# Substitutions in a helical minibinder against a NifU domain protein

The target is an Actinomycetes NIF system FeS cluster assembly NifU C-terminal domain-containing protein: MSELVDSATVDAALLQFTEMMATDGYVLSWSLSGEAAVVVRIDATADACADCLVPKPVIEAIMASALESTPYSLDHVVLPAGGH

The starting design is a 66-residue minibinder: MKKKEELLEILEELMEAFKEWARRIAGTKDPKRRRRMNQWARLLYDYFERVMRKIEEEEEEEEEED

The site combines the target's hydrophobic helical residues Phe17, Met20, Val58, Ala61 and Ile62 with the stretch from Cys49 to Pro55 and the acidic Asp24 and Glu68. Binder helix 1 presents Leu14 and Trp21, while helix 2 presents residues from Arg33 to Lys54. All structures and outcomes here are computed, not measured, and real binding may differ. Each variant makes binder substitutions in the working design, the highest-ranked sequence so far.

## Leu14Ala and Thr28Ser

Leu14Ala with Thr28Ser is favored by the calculation, and both enter the working design. In helix 1, Ala14 meets target Val58 instead of Pro57 and Ala61. Binder Ala17 now reaches target Pro57, and binder Trp21 hydrogen-bonds to the target's Asp51 backbone. The smaller side chain may let the helix settle differently, although loop residue 28, which has no stable target contact, could also contribute.

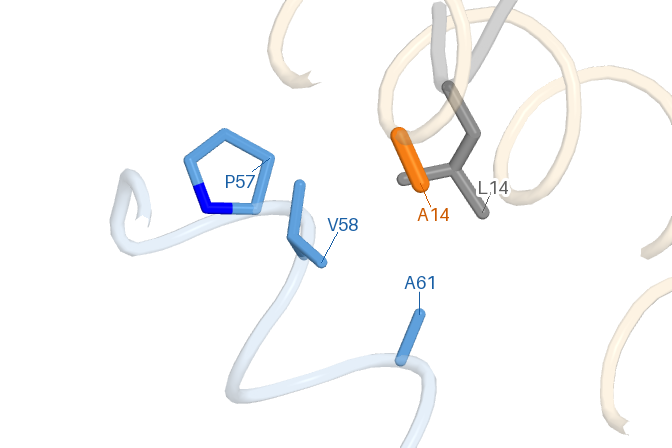
Leu14Ala is shown with the old side chain gray, the new one orange, and target Pro57, Val58 and Ala61 blue. These views use one predicted model apiece and draw its polar contacts as dashes; the text follows the consensus of the predictions, so the two can differ.

## Trp21Leu and Gln39Leu

With Trp21Leu and Gln39Leu, computed binding goes down sharply, and neither is kept. Trp21 previously covered target Cys52, Val54 and Pro55, while Gln39 in helix 2 lay against target Met20. The variant cannot be placed reliably, so its contacts are unknown.

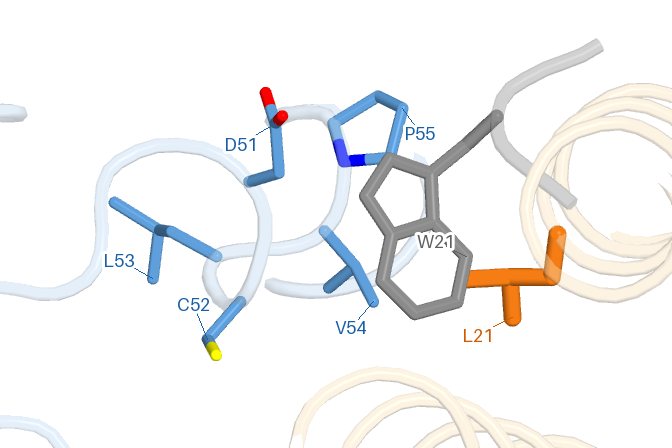
Trp21Leu is overlaid on the earlier pose beside target Asp51 through Pro55.

## Ala14Tyr and Leu43Arg

The variant carrying Ala14Tyr and Leu43Arg ranks far lower and is dropped. No dependable complex emerges. Tyrosine may crowd the space beside target Val58, and arginine in helix 2 would bring charge to the nonpolar target patch of Phe17, Met20 and Ile62 that leucine occupied.

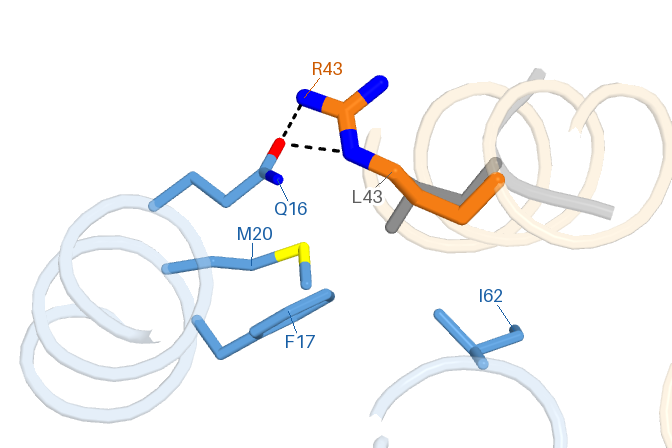
Leu43Arg appears with target Gln16, Phe17, Met20 and Ile62.

## Ala17Leu and Trp21Leu

Together, Ala17Leu and Trp21Leu are expected to hurt and are not retained. In helix 1, Leu17 trades target Pro55 for Val58 while keeping Pro57. Leu21 holds only target Val54 and cannot donate the indole's hydrogen bond to target Asp51. New contacts from binder Met37 and Trp40 to target Cys52 apparently do not compensate.

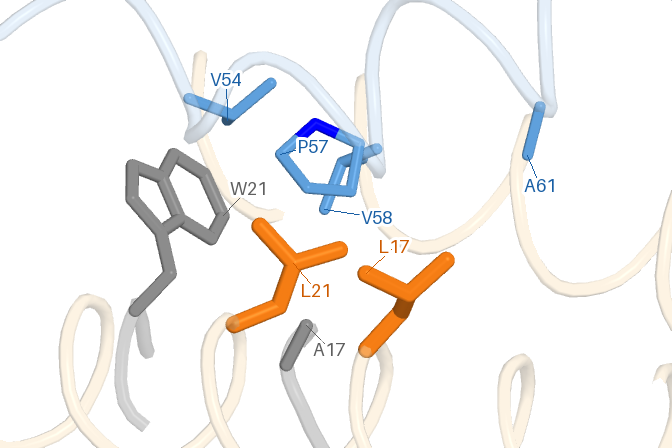
Trp21Leu and Ala17Leu are shown near target Val54, Pro57, Val58 and Ala61, with the old binder overlaid on the new pose.

## Trp21Arg, Gln39Val, Leu44Ile and Tyr47Leu

Combining Trp21Arg, Gln39Val, Leu44Ile and Tyr47Leu is strongly disfavored, so the working design stands. The replaced residues touched much of the target site, including Met20, Val54, Ile62 and Ser65. The new binding geometry is uncertain, and no single substitution can be blamed.

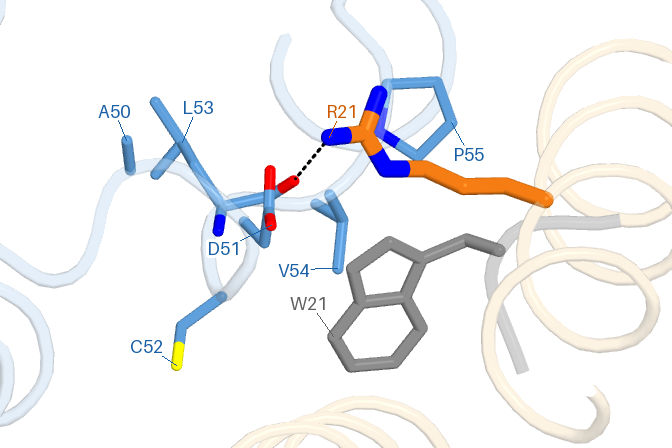
Trp21Arg is drawn beside target Ala50 through Pro55.

## Arg33Ala and Phe48His

Arg33Ala and Phe48His, both in helix 2, raise computed binding and are carried forward. Ala33 still touches target Asp51 but gives up arginine's salt bridge, while position 48 makes no lasting contact before or after. Binder Trp40 gains target Phe17 and Val58, and binder Trp21 gains target Leu53 but loses its Asp51 hydrogen bond. Better nonpolar packing may outweigh the polar losses.

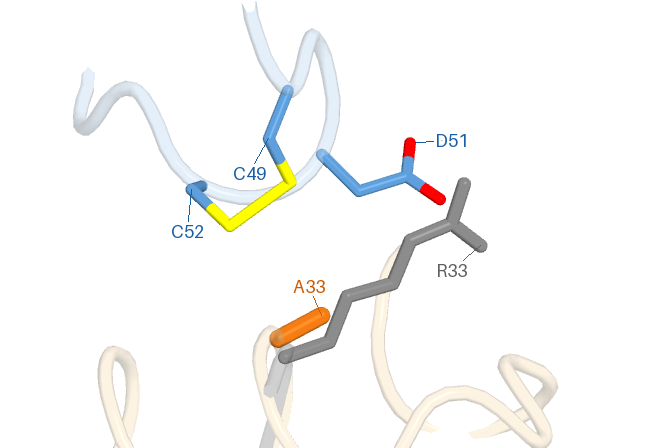
Arg33Ala is shown with target Cys49, Asp51 and Cys52.

## Ile10Thr and Lys54Arg

Ile10Thr with Lys54Arg leaves the ranking about level, and neither is adopted. Thr10 in helix 1 preserves the contact with target Ala61, and Arg54 in helix 2 preserves the salt bridge to target Glu68. An added bridge from binder Arg50 to that glutamate brings no evident net benefit.

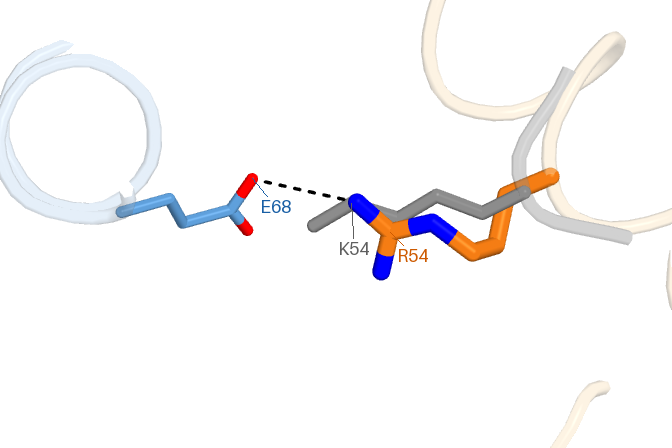
Lys54Arg appears beside target Glu68.

## Phe18His and Glu65Asn

The Phe18His and Glu65Asn variant ranks higher and becomes the working design. In helix 1, Phe18 grazed target Val54 and Val58, whereas His18 brushes only Val58. Binder position 65, at the end of helix 2, has no persistent contact. Binder Trp21's backbone hydrogen bond moves from target Leu53 to Asp51, and binder Trp40 exchanges target Met21 and Val58 for Ile59. These shifts do not clearly explain the gain.

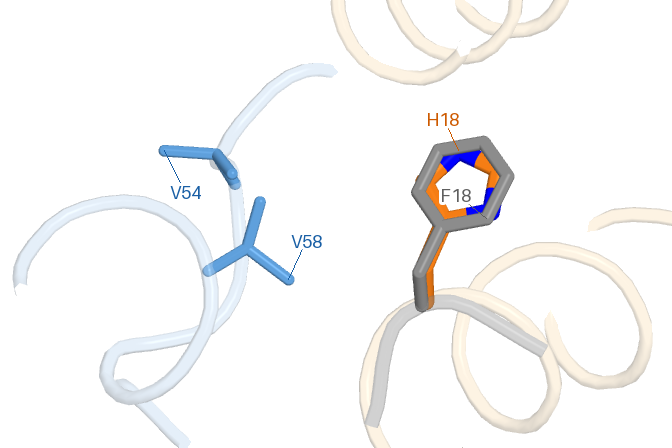
Phe18His is drawn with target Val54 and Val58.

## His18Gly, Arg24Lys, Arg36Tyr and Lys54Leu

His18Gly, Arg24Lys, Arg36Tyr and Lys54Leu are jointly expected to hurt greatly and are discarded. In helix 2, Tyr36 reaches the target's Asp24 backbone, Cys49 and Cys52, but the salt bridge to Asp24 disappears. Leu54 likewise cannot pair with target Glu68. Losing these charge pairs is a plausible cause. Binder positions 18 and 24 had only marginal contacts, though glycine could destabilize helix 1.

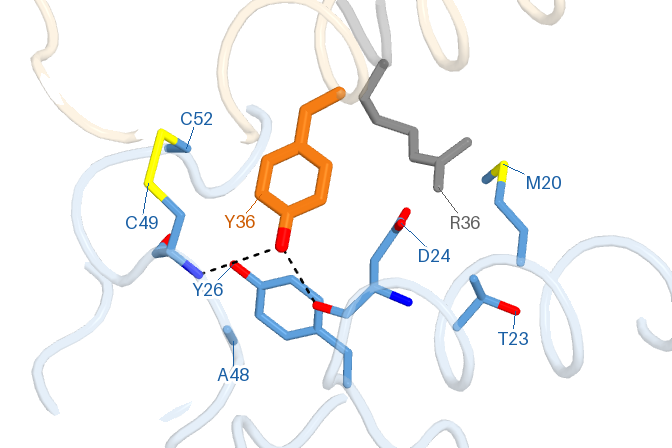
Arg36Tyr is shown among target residues including Met20, Asp24, Cys49 and Cys52.

## Ala14Val and Leu43Met

With Ala14Val and Leu43Met, computed binding goes down, and the pair is set aside. Both residues touch more of the target, Val14 adding Ala61 and Met43 adding Phe17 and Met20. However, binder Ile10 loses target Ala61, and binder Trp21 loses target Cys52 and shifts its hydrogen bond from Asp51 to Leu53. Local gains may come at the expense of neighboring fit.

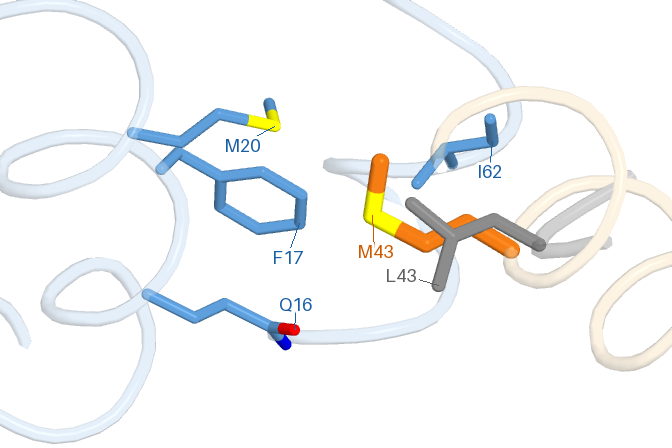
Leu43Met appears with target Gln16, Phe17, Met20 and Ile62.

## Leu43Ala and Tyr47Trp

Leu43Ala plus Tyr47Trp ranks much lower and is not kept. Ala43 scarcely reaches target Ile62, which leucine contacted, and Trp47 exchanges target Ala61 for Ala66 while retaining Ser65. Removing bulk from one turn of helix 2 and adding it at the next may unsettle the interface, consistent with lost contacts at binder Ala17, Trp21 and Trp40.

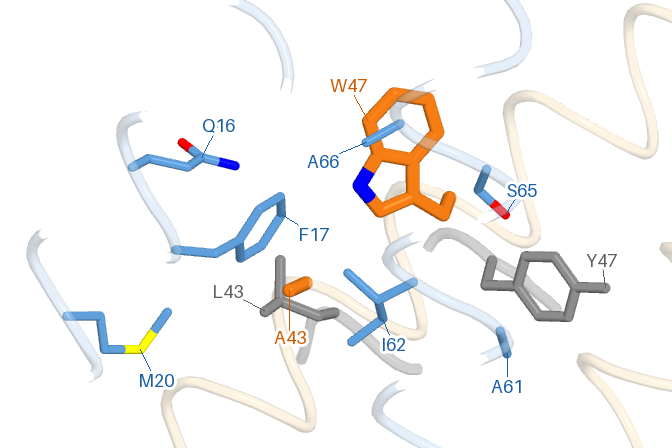
Tyr47Trp and Leu43Ala are drawn with target residues including Ala61, Ile62, Ser65 and Ala66.

## Trp21Gly and Trp40Ile

Trp21Gly with Trp40Ile is disfavored by the calculation, so both tryptophans stay. Gly21 gives up the contacts along target Asp51 to Pro55. In helix 2, Ile40 retains target Met20, Val54 and Ile62 but loses Phe17 and Ile59. The smaller residues probably cover too little hydrophobic surface, despite new contacts from binder Lys4 and Leu7.

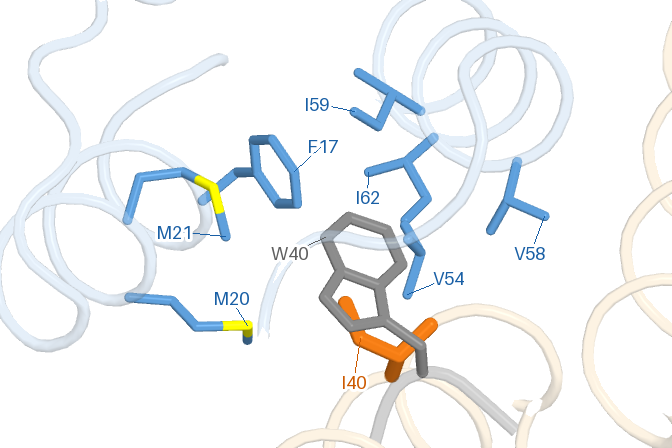
Trp40Ile is shown among target residues including Phe17, Met20, Val54, Ile59 and Ile62.

## Leu43Tyr and Arg50Pro

Leu43Tyr and Arg50Pro lower computed binding and are left behind. Tyr43 adds target Phe17 and Met20 to its Ile62 contact, but Pro50 loses arginine's hydrogen bond to target Ser65. Proline may also distort helix 2, which would account for binder Lys54 losing its salt bridge to target Glu68.

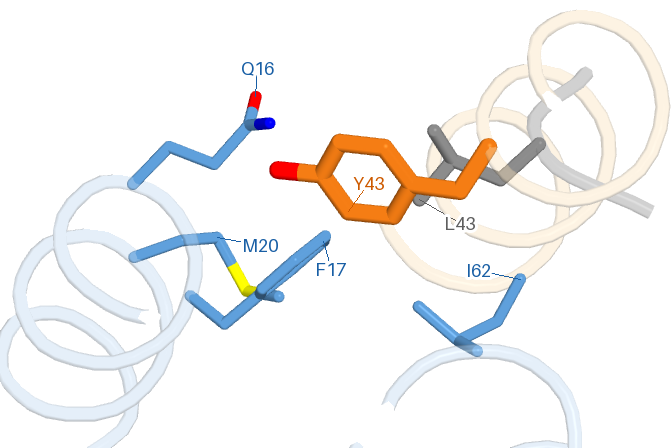
Leu43Tyr appears beside target Gln16, Phe17, Met20 and Ile62.

## His18Leu, Lys32Asn, Arg36Lys and Trp40Leu

The combination of His18Leu, Lys32Asn, Arg36Lys and Trp40Leu is heavily disfavored and is dropped. Leu18 remains peripheral, and Lys36 maintains the salt bridge to target Asp24. In helix 2, however, Asn32 loses target Thr23, Asp24 and Cys52, and Leu40 loses target Ile59 and Ile62. These losses, with others at binder Ala17 and Trp21, are the likelier explanation.

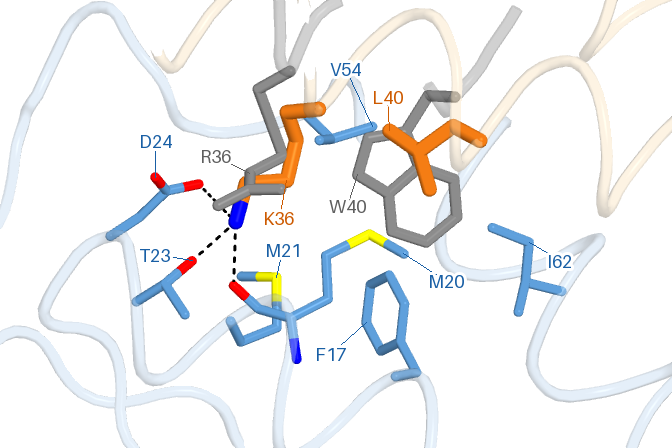
Trp40Leu and Arg36Lys are drawn with target residues including Phe17, Met20, Asp24 and Ile62.

## Glu13Asp, Ala17Tyr, Tyr47Val and Lys54Arg

A variant with Glu13Asp, Ala17Tyr, Tyr47Val and Lys54Arg ranks lower and is not adopted. In helix 1, the shorter Asp13 loses target Pro57, while the bulky Tyr17 keeps it but loses target Pro55. Val47 no longer reaches target Ala61, and Arg54 only skims target Glu68. Because Lys54Arg was tolerated earlier, the other changes seem more likely to be responsible.

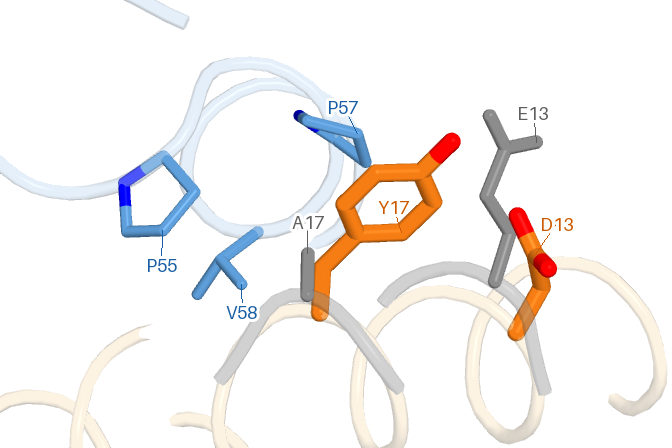
Ala17Tyr and Glu13Asp are shown with target Pro55, Pro57 and Val58.

## Lys3Arg, Glu6Arg, Lys32Gln and Glu60Arg

Lys3Arg, Glu6Arg, Lys32Gln and Glu60Arg together are expected to help, and all join the working design. Gln32 replaces lysine's salt bridge to target Asp24 with a hydrogen bond, keeping target Cys52 but losing the bond to Thr23. Binder positions 3 and 6 in helix 1 and 60 in helix 2 make no stable target contact. The contacts do not explain the gain, but a more positive binder may suit this acidic target.

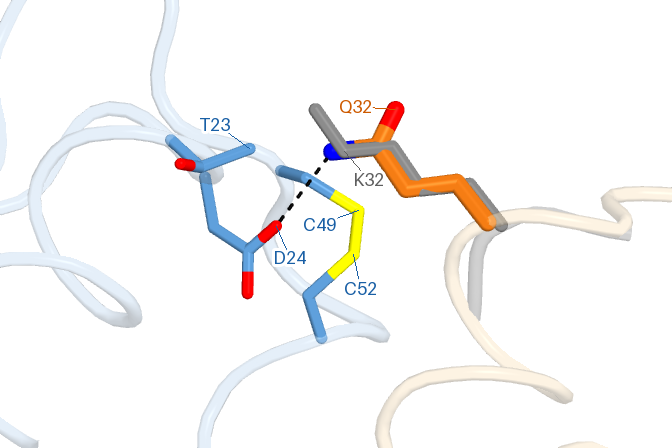
Lys32Gln appears with target Thr23, Asp24, Cys49 and Cys52.

## Ile10Thr and Gln39Ser

With Ile10Thr and Gln39Ser, computed binding is essentially unchanged, and the working design stands. Thr10 still meets target Ala61, and Ser39, like glutamine, only grazes target Met20. Binder Ala14 loses target Val58 without evident cost.

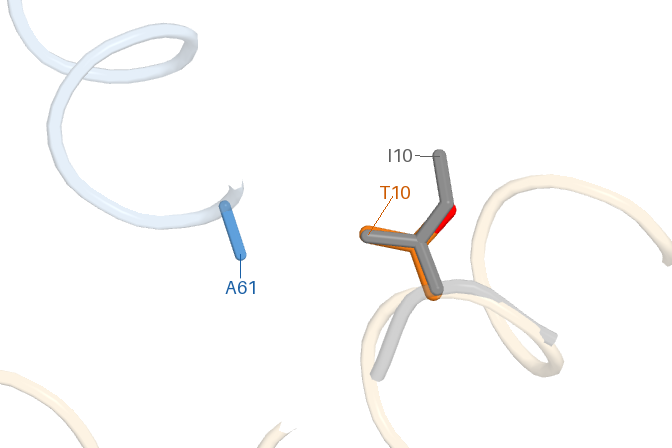
Ile10Thr is drawn beside target Ala61.

## The final design and what the predictions favor

The best design carries Lys3Arg, Glu6Arg, Leu14Ala, Phe18His, Thr28Ser, Lys32Gln, Arg33Ala, Phe48His, Glu60Arg and Glu65Asn. It ranks far higher than the start, and its interface is confidently predicted.

Final sequence: MKRKERLLEILEEAMEAHKEWARRIAGSKDPQARRRMNQWARLLYDYHERVMRKIEEEEREEEEND

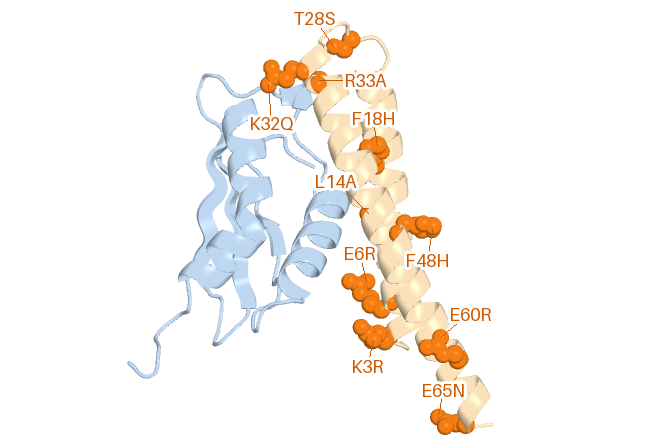
The final complex shows the target in pale blue and the binder in pale orange, with side chains that differ from the start as orange spheres.

Since substitutions were always combined, preferences at single positions are inferences. The predictions favor large aromatics at the center: binder Trp21 along target Asp51 to Pro55, and binder Trp40 against target Phe17, Met20, Val54, Ile59 and Ile62. Small residues at binder positions 14 and 17 suit the target's Pro55, Pro57 and Val58. Binder Leu43, Leu44 and Tyr47 are best retained near target Ile62.

At the edges, the predictions favor positive side chains at binder positions 36 and 54 for target Asp24 and Glu68, and hydrogen-bond donors at binder positions 32 and 50 for target Asp24 and Ser65. Binder positions 10 and 39 tolerate small polar residues. The calculation disfavors variants that replace either tryptophan, enlarge Ala14 or Ala17, exchange Leu43, neutralize both Arg36 and Lys54, or put glycine or proline within the helices.